The target is FrmR, a bacterial transcriptional repressor that responds to formaldehyde. The stretch modelled here is mostly helical.

Target sequence: MDYDRKMKNRVSRIEGQLRGILRMMEEGQDCRDVITQLSAARSAIDRTIGVVVSSNLIDCVKEAEQNGDGQTEELVKEAVNLLVKSR

The binder is a small two-helix protein, with a glycine-rich linker between its helices.

Starting design: SKEEEEELDRALIELADWATDMKEEIAADMAAAGGDGGAAGDDDEDVLEILSTLLSTISSILYRRANR

Co-folded model of the target and the binder:
């Protein structure tokens, strides 16, 4: 899969979130504030996973429309496993 | 086979339900943040657009399968 600039920026923002959380820990900030920020980072990761899987499936369906019955069934089932059943 | 087709239809519906729930969660987060979040808000809008495209894609697949 070819990852564009927007996708890499989503991951870079998560990296910044994690560095900020480490800074909060070093400063001894309240654990409730740290947990809140960890929860926000986890939500950002979940959304990034959703975008990667969704974009890949959309691209594969476009290819199948051009070339016939490719791997659409396996990809859909794997997407469900990654997004729905692994939560 | 018939069993494989039914499994695919269920998977498509499950994925559509997931995408709908994710869109609602993002919309709720955007409303809680006050709407106009600059770069972060643009990212949320991009995610919503991708999820909408996924739902349209799923709907198209289900429609064509029902009509073959």
């Amino acid at each position: 899969m070819d990852y564009d600039r927007k996708m890499k920026n989503r991951v870079s923002r998560i990296e910044g979130q994690l560095r900020g959380i480490l800074r909060m820990m070093e400063e001894g900030q309240d654990c409730r504030d740290v947990i809140t920020q960890l929860s926000a980072a986890r939500s950002a990761i979940d959304r990034t996973i959703g975008v990667v899987v969704s974009s890949n499936l959309i691209d594969c369906v476009k290819e199948a429309e051009q070339n016939g019955d490719g791997q659409t069934e396996e990809l859909v089932k794997e997407a469900v496993n990654l997004l729905v059943k692994s939560r | 086979s018939k069993e494989e087709e039914e499994e695919l239809d269920r998977a498509l519906i499950e994925l559509a339900d997931w995408a709908t729930d994710m869109k609602e969660e993002i919309a709720a987060d955007m409303a809680a943040a006050g709407g106009d979040g600059g770069a972060a808000g643009d990212d949320d809008e991009d995610v919503l657009e991708i999820l909408s495209t996924l739902l349209s894609t799923i709907s198209s697949i289900l429609y064509r399968r029902a009509n073959r």

Helix 1 of the binder lies along the later part of the target. Its Leu8 and Leu12 pack on the target's Val76, Leu15 on Ala79, and Trp18 on Gly50, Leu83 and Val84. Glu7 forms a salt bridge with the target's Lys77, and further along Ile26 packs on Arg47 while Asp29 pairs with the same arginine. Helix 2 begins at a basic patch, where the binder's Asp43, Asp44 and Asp46 pair with the target's Arg10, Arg13, Arg47 and Lys6. It then runs on as a greasy strip: Val47 and Ile50 against Val51, Thr53 and Leu54 against Ile58, Thr57 and Ile61 against Val61. Arg64 closes the far end with a salt bridge to Glu65.

All the structures and outcomes below are computed: each effect is a structure model's estimate of the interface, and none has been tested at the bench.

## Candidate 1: positions 18 and 50

This candidate puts asparagine in place of Trp18 and tyrosine in place of Ile50. Trp18 fills a nonpolar spot made by the target's Gly50, Leu83 and Val84, and Ile50 packs on Val51.

The pair ranks worse than the starting design, which stays the running best. Asn18 only grazes the target's Arg87, while Tyr50 keeps Val51 and adds Ser54. Glu7 also loses its salt bridge with Lys77. The likeliest reason is that small, polar asparagine cannot replace the broad nonpolar surface of tryptophan, though the two changes are not separated.

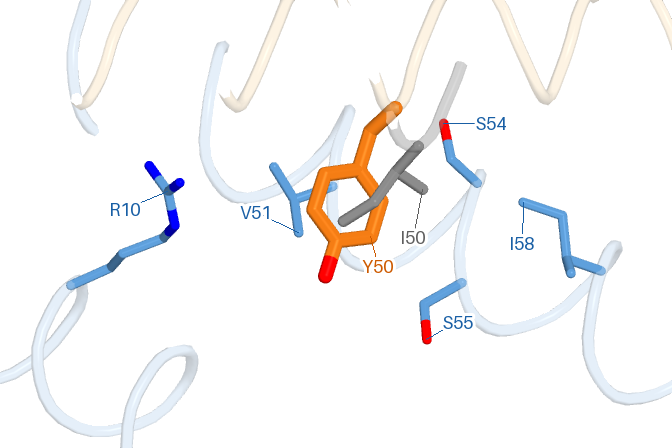
Tyrosine in place of Ile50, with the old side chain gray, the new one orange and the target's residues, including Val51 and Ser54, blue. In every panel, a dashed line is a polar contact in that particular model; the text follows the consensus of the predictions, so the two can differ.

## Candidate 2: positions 18 and 26

Here phenylalanine takes the place of Trp18 and tyrosine the place of Ile26. The tryptophan packs as before, and Ile26 rests on the target's Arg47.

Computed binding goes down by a large margin, and neither change is kept. The model no longer places the binder with any confidence, so there are no new contacts to interpret. Phenylalanine is aromatic but smaller than tryptophan, which may leave the spot near Leu83 underfilled; the tyrosine could equally be at fault.

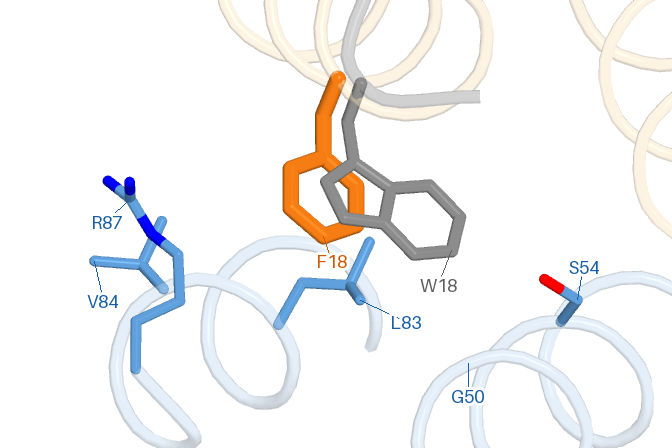
Phenylalanine in place of Trp18, shown with the target's Gly50, Leu83 and Val84.

## Candidate 3: positions 4 and 25

Lysine in place of Glu4 is combined with tyrosine in place of Glu25. Both glutamates sit at the margin of helix 1, Glu4 brushing the target's Glu73 and Glu25 brushing Arg47.

This is a poorer predicted binder than the running best, which remains the starting design. Lys4 still makes only slight contact with Glu73, and Tyr25 gains a hydrogen bond to the target's Ser43. Meanwhile the binder's Asp43 no longer packs on Arg13. One possible cost is the loss of a negative charge near Arg47, but the contacts do not settle the matter.

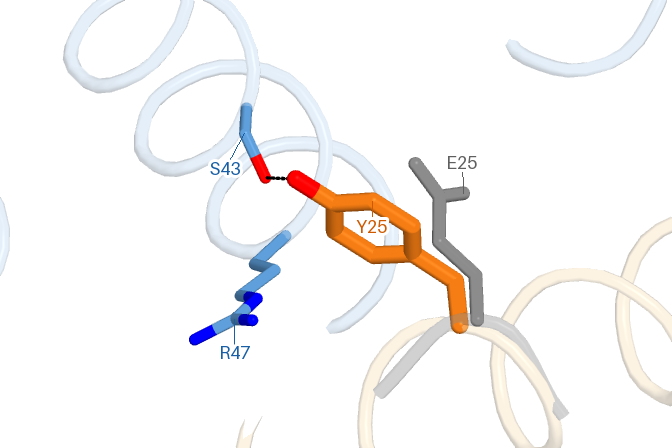
Tyrosine in place of Glu25, shown with the target's Ser43 and Arg47.

## Candidate 4: positions 4 and 7

This candidate carries arginine in place of Glu4 and aspartate in place of Glu7. Glu4 has its weak contact with the target's Glu73, and Glu7 holds the salt bridge with Lys77.

Predicted binding is essentially unchanged, and the running best stands. Arg4 forms a salt bridge with Glu73 but also brings its positive charge close to Lys77. Asp7, one carbon shorter than glutamate, barely reaches that lysine. A plausible reading is that one ion pair is gained as another is lost.

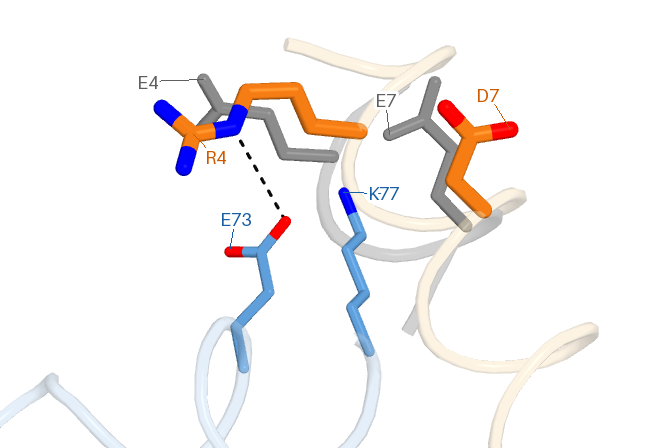
Arginine in place of Glu4 and aspartate in place of Glu7, shown with the target's Glu73 and Lys77.

## Candidate 5: positions 54 and 61

Asparagine replaces Leu54 and valine replaces Ile61. Both old residues belong to the nonpolar strip of helix 2, Leu54 on the target's Ile58 and Ile61 on Val61.

The pair is predicted to impair binding severely, so both original residues stay. No dependable placement of the binder emerges. Since valine is a mild substitution for isoleucine, the polar asparagine facing Ile58 is the more likely culprit, though this pair alone cannot prove it.

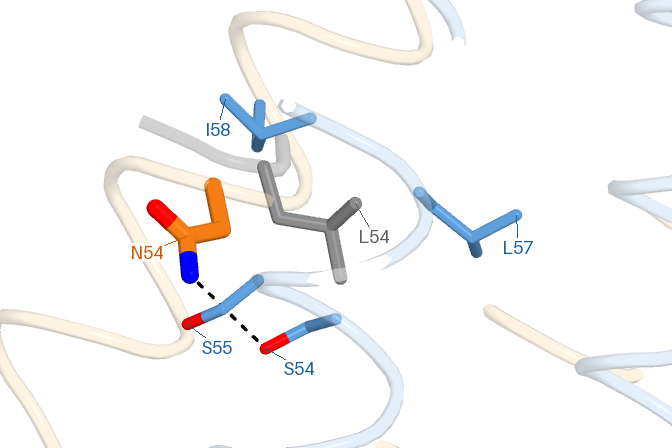
Asparagine in place of Leu54, shown with the target's Leu57 and Ile58.

## Candidate 6: positions 11 and 12

Leucine goes in place of Ala11 and arginine in place of Leu12. Ala11 lightly touches the target's Val76 and Val80, while its neighbour Leu12 packs on Val76.

This one ranks level with the running best, which is not replaced. Leu11 now packs on Glu73, Val76 and Lys77, whereas Arg12 has no lasting contact with the target. Glu7 loses its salt bridge and Leu15 its packing on Ala79. The larger nonpolar side chain at position 11 may make up for the one given up at position 12.

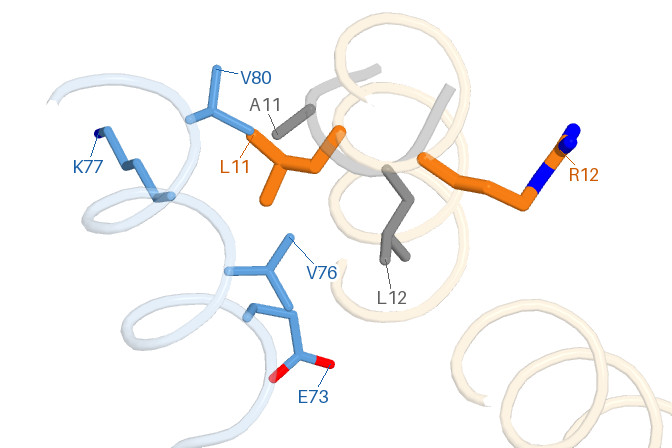
Leucine in place of Ala11 and arginine in place of Leu12, shown with the target's Glu73, Val76, Lys77 and Val80.

## Candidate 7: positions 8 and 57

Tyrosine stands in place of Leu8 and valine in place of Thr57. Leu8 packs on the target's Glu73 and Val76 from helix 1; Thr57 packs on Val61 from helix 2.

The combination is predicted to improve binding and becomes the running best, so Tyr8 and Val57 carry forward. Both new residues touch the same partners as the old ones, so the contacts alone do not explain the gain. Valine is less polar than threonine and may suit Val61 better, but tyrosine's share cannot be told apart.

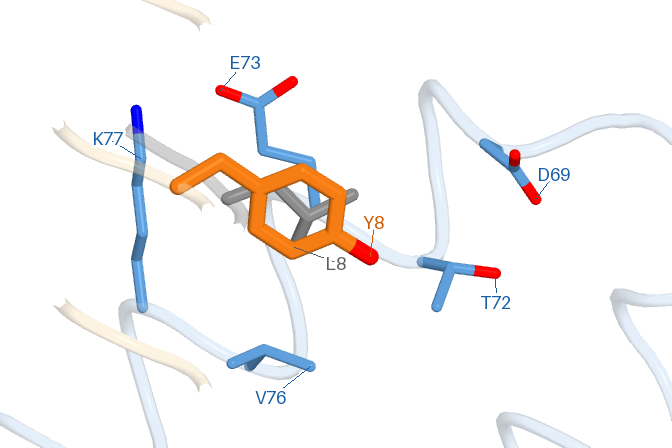
Tyrosine in place of Leu8, shown with the target's Glu73, Val76 and Lys77.

## Candidate 8: positions 47 and 50

Methionine is placed at Val47 and glutamate at Ile50. Val47 packs on the target's Val51, and Ile50 lies lightly against Val51, Ser54, Ser55 and Ile58.

Computed binding drops steeply, and the running best keeps Val47 and Ile50. The model finds no reliable arrangement for the complex. Glutamate would bring a charge to a partly nonpolar surface, a probable penalty, while the longer methionine may add trouble of its own.

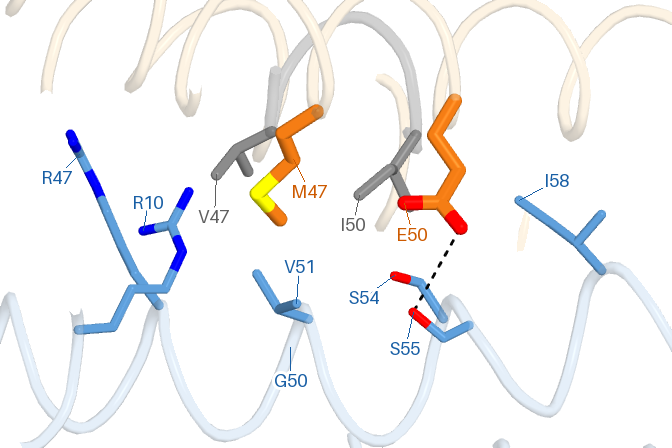
Glutamate in place of Ile50 and methionine in place of Val47, shown with the target's Val51, Ser54 and Ile58.

## Candidate 9: positions 12 and 15

The changes are glycine in place of Leu12 and tryptophan in place of Leu15. These leucines are close together on helix 1, packing on the target's Val76 and Ala79 respectively.

The result is a far poorer predicted binder, and both leucines remain. Once more the pose cannot be trusted. Glycine removes a side chain and tends to loosen helices, while tryptophan is much bulkier than leucine; either could be responsible.

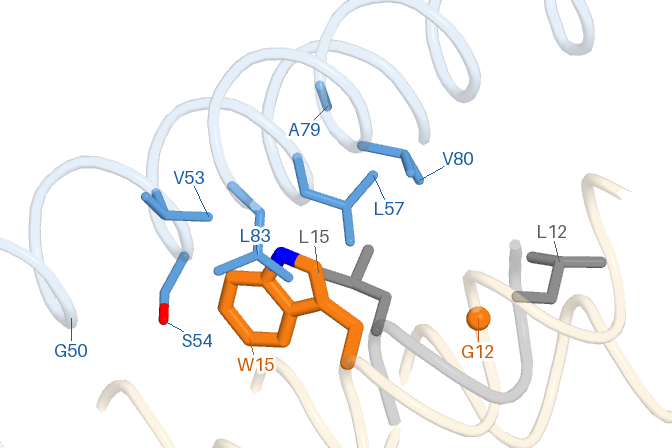
Tryptophan in place of Leu15 and glycine in place of Leu12, shown with the target's Leu57, Ala79, Val80 and Leu83.

## Candidate 10: positions 14 and 57

Glutamine replaces Glu14, and lysine replaces Val57, one of the residues brought in with Tyr8. Glu14 makes slight contact with the target's Val80, Val84 and Lys85; Val57 packs on Val61.

There is no real shift in the predicted ranking, and the running best holds. Gln14 packs on Val80. Lys57 keeps its contact with Val61, adds Lys62 and forms a salt bridge with Glu65. That new ion pair may offset the loss of a purely nonpolar side chain, and the nearby Lys62 is an unhelpful like charge.

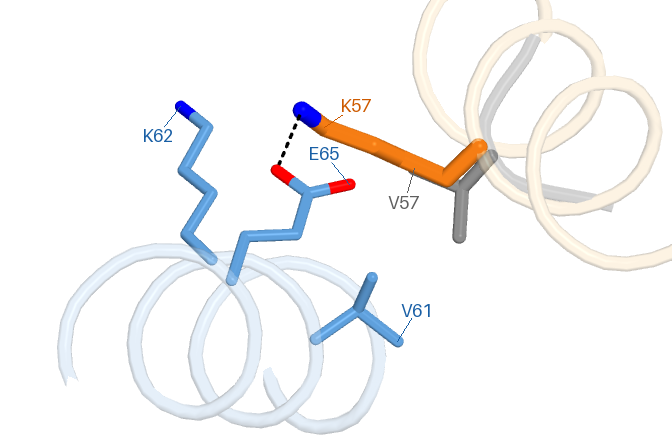
Lysine in place of Val57, shown with the target's Val61, Lys62 and Glu65.

## Candidate 11: positions 51 and 54

Histidine goes in place of Leu51 and isoleucine in place of Leu54. Leu51 barely meets the target's Ser54, while Leu54 packs on Leu57 and Ile58.

It ranks much worse, and neither change is adopted. His51 has no stable contact with the target, yet Ile54 packs on the same two residues as the leucine did. The contacts therefore do not account for so large a fall. A polar histidine in a nonpolar stretch of helix 2 may be part of it.

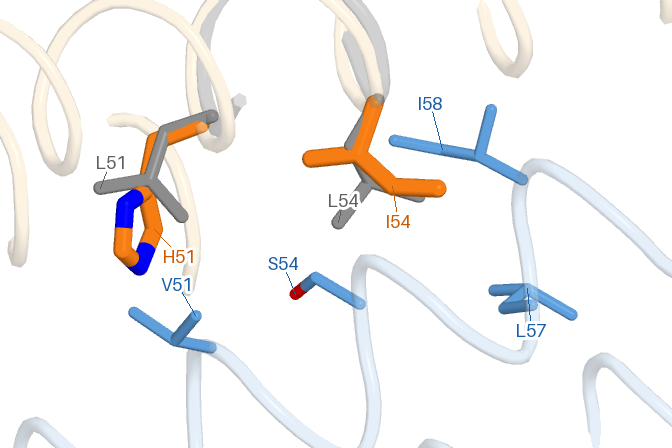
Isoleucine in place of Leu54 and histidine in place of Leu51, shown with the target's Ser54, Leu57 and Ile58.

## Candidate 12: positions 50 and 60

Valine takes the place of Ile50 and lysine the place of Ser60. Ile50 sits loosely over the target's Val51, Ser54, Ser55 and Ile58, and Ser60 has no steady partner.

Computed binding goes up, and this version becomes the running best, with Val50 and Lys60 carried forward. Val50 packs on Ser54, and Lys60 comes lightly within reach of Glu65. A slightly smaller nonpolar residue may sit better at position 50, and a positive charge near Glu65 is reasonable, but the gain belongs to the pair.

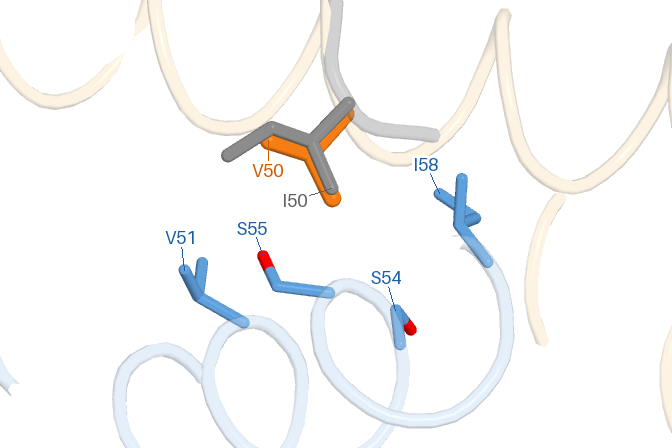
Valine in place of Ile50, shown with the target's Val51, Ser54, Ser55 and Ile58.

## Candidate 13: positions 11 and 61

This time aspartate is in place of Ala11 and threonine in place of Ile61. Ala11 lies lightly over the target's Val76, Lys77 and Val80; Ile61 brushes Val61 and Thr72.

The candidate ranks worse, so Ala11 and Ile61 are retained. Asp11 does gain a hydrogen bond to the target's Asn81 and packs on Val84, but Thr61 makes no steady contact. Lys77 trades its salt bridge with Glu7 for one with Glu5. Both changes put polarity on largely nonpolar ground, which probably costs more than the hydrogen bond returns.

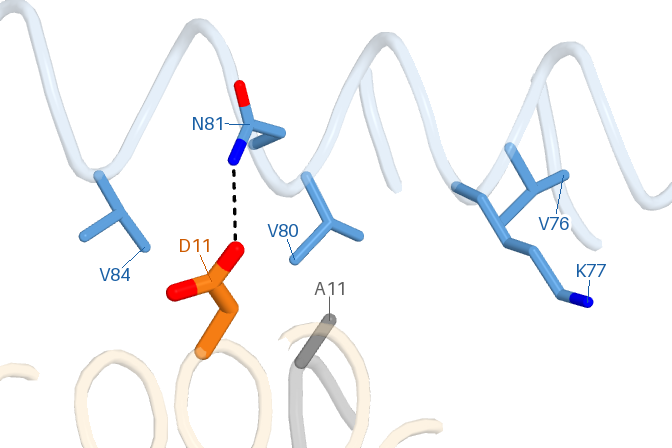
Aspartate in place of Ala11, shown with the target's Val76, Lys77, Val80 and Asn81.

## Candidate 14: positions 11 and 53

Tyrosine replaces Ala11 and asparagine replaces Thr53. The alanine has the same light contacts as before, and Thr53 packs on the target's Ile58.

Binding is predicted to suffer heavily, and the running best does not move. Tyr11 packs on Lys77 and Val80, but Asn53 hardly meets Ile58. Helix 1 also changes partners: Leu12 leaves Val76 for Val61, Leu15 leaves Ala79 for Leu57, and Trp18 loses Val84. The bulk of tyrosine may be what disturbs this packing, with Asn53 a possible contributor.

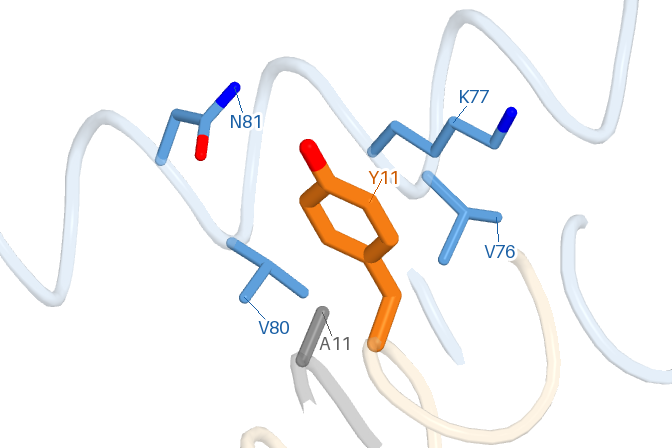
Tyrosine in place of Ala11, shown with the target's Val76, Lys77 and Val80.

## Candidate 15: positions 26 and 46

Phenylalanine is exchanged for Ile26 and glutamine for Asp46. Ile26 packs on the target's Arg47, and Asp46 both packs on Lys6 and forms a salt bridge with it.

By the model's estimate this is a much poorer binder, and both original residues stay. Phe26 still covers Arg47 and Gln46 still packs on Lys6, but the salt bridge is gone, because glutamine is uncharged. That loss is a reasonable explanation, although Leu15 and Trp18 also lose contacts and the phenylalanine is not cleared.

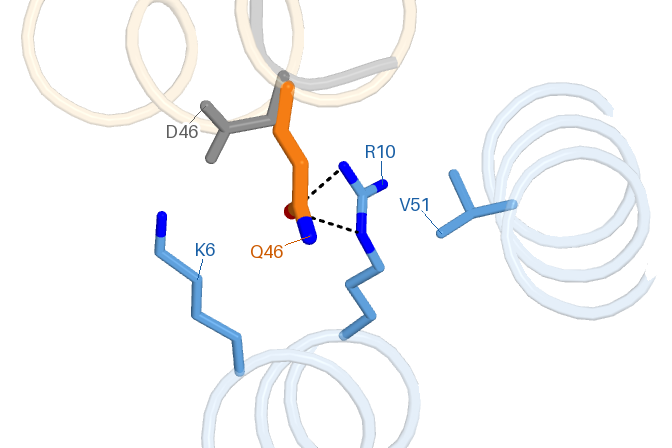
Glutamine in place of Asp46, shown with the target's Lys6, Arg10 and Val51.

## Candidate 16: positions 43 and 47

Leucine comes in place of Asp43 and alanine in place of Val47. Asp43 packs on the target's Arg10, pairs with Arg13, and makes a hydrogen bond to Arg10 through its backbone. Val47 packs on Val51.

The pair ranks better than the running best and replaces it, so Leu43 and Ala47 carry forward. Leu43 packs on Lys6 and Arg10 and keeps the backbone hydrogen bond; Ala47 touches Arg10 and Val51 only lightly. The salt bridge with Arg13 is lost, so the gain may come from leucine packing on the carbon chains of Lys6 and Arg10. Alanine's part remains unknown.

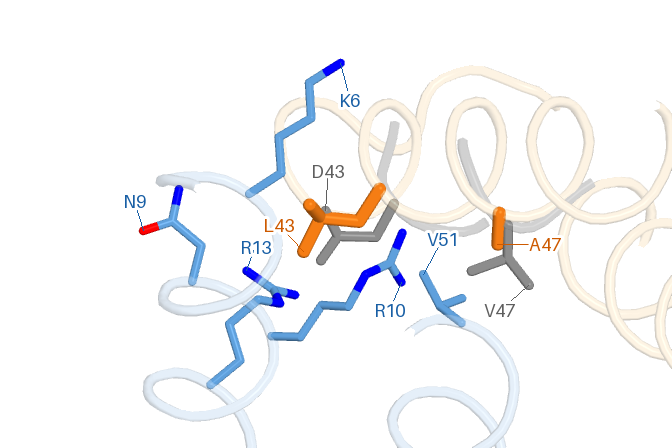
Leucine in place of Asp43 and alanine in place of Val47, shown with the target's Lys6, Arg10, Arg13 and Val51.

## Candidate 17: positions 26 and 40

Aspartate is set in place of Ile26 and glutamine in place of Ala40. Ile26 packs on the target's Arg47, and Ala40 barely touches Arg13.

Computed binding goes down, and the running best is kept. This happens even though Asp26 forms a salt bridge with Arg47 and Gln40 a hydrogen bond to Arg13. Arg47 already pairs with the binder's Asp29 and Asp44, so a third acid may add little while the nonpolar cover of isoleucine is lost.

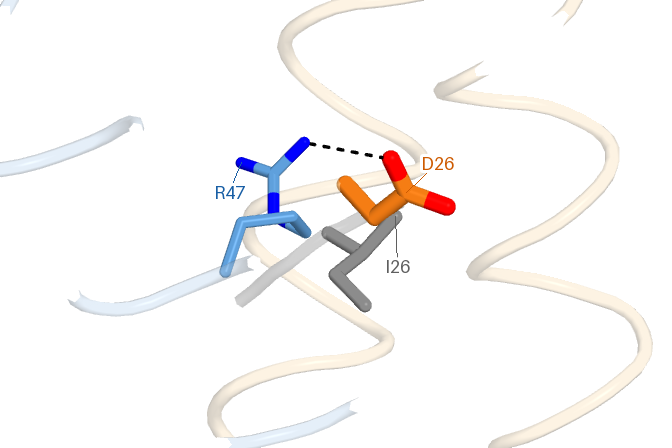
Aspartate in place of Ile26, shown with the target's Arg47.

## Candidate 18: positions 43 and 54

Tryptophan replaces Leu43, and lysine replaces Leu54. Leu43 packs on the target's Lys6 and Arg10, and Leu54 on Leu57 and Ile58.

The predicted ranking falls far below the running best, which stays as it is. The model offers no credible pose to examine. A charged lysine facing Leu57 and Ile58 is a likely problem, and tryptophan may be too large for position 43, but the two are not tested apart.

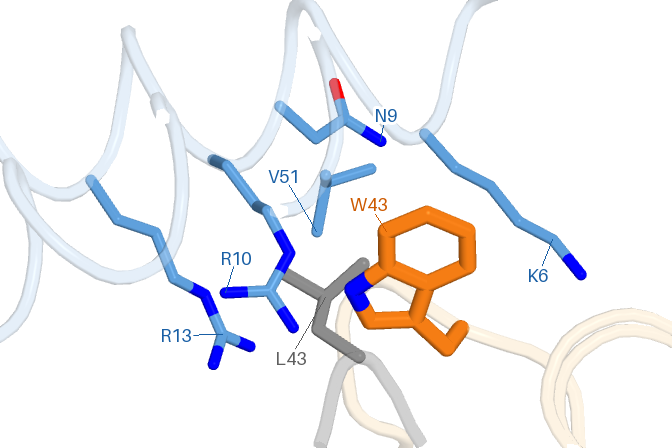
Tryptophan in place of Leu43, shown with the target's Lys6, Arg10, Arg13 and Val51.

## The overall best

The best design overall is the one that came out of candidate 16. It carries Tyr8, Leu43, Ala47, Val50, Val57 and Lys60, and is predicted to bind far better than the starting design.

Final design: SKEEEEEYDRALIELADWATDMKEEIAADMAAAGGDGGAAGDLDEDALEVLSTLLSVISKILYRRANR

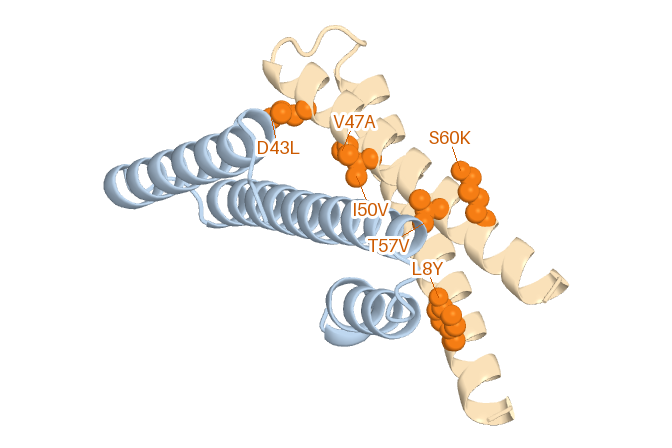
The whole final complex, with the target pale blue, the binder pale orange, and the side chains that differ from the start as orange spheres.

## What this target wants from a binder

The predictions favor a nonpolar core with charges placed around it. On helix 1, Trp18 covers the target's Gly50, Leu83 and Val84, and both asparagine and phenylalanine there came with losses. Leu12 and Leu15 pack nearby on Val76, Ala79 and Val80. Position 12 is less clear: arginine was tolerated alongside Leu11, while glycine alongside Trp15 was not. Position 11 is best left small, since tyrosine and aspartate both ranked lower, although leucine was neutral in its pair.

On helix 2, Leu54 against Leu57 and Ile58 looks the least replaceable. Asparagine, isoleucine and lysine all fell far behind, each with a partner change. Position 50 favors a compact nonpolar residue such as valine over tyrosine or glutamate. Position 57 accepts valine, and lysine was no worse in its pair.

Charge pays where it meets a partner at the edge: Asp46 with Lys6, Asp29 and Asp44 with Arg47, Glu7 with Lys77, Arg64 with Glu65. More charge is not always better. Leucine at position 43 went with a gain despite a lost salt bridge, and aspartate at position 26 went with a loss despite a new one.

What to avoid, then, is polar or charged groups facing Leu57 and Ile58, and bulky side chains where the fit is already close. Most changes were tried in pairs, so these are leanings in the predictions, to be tested one residue at a time.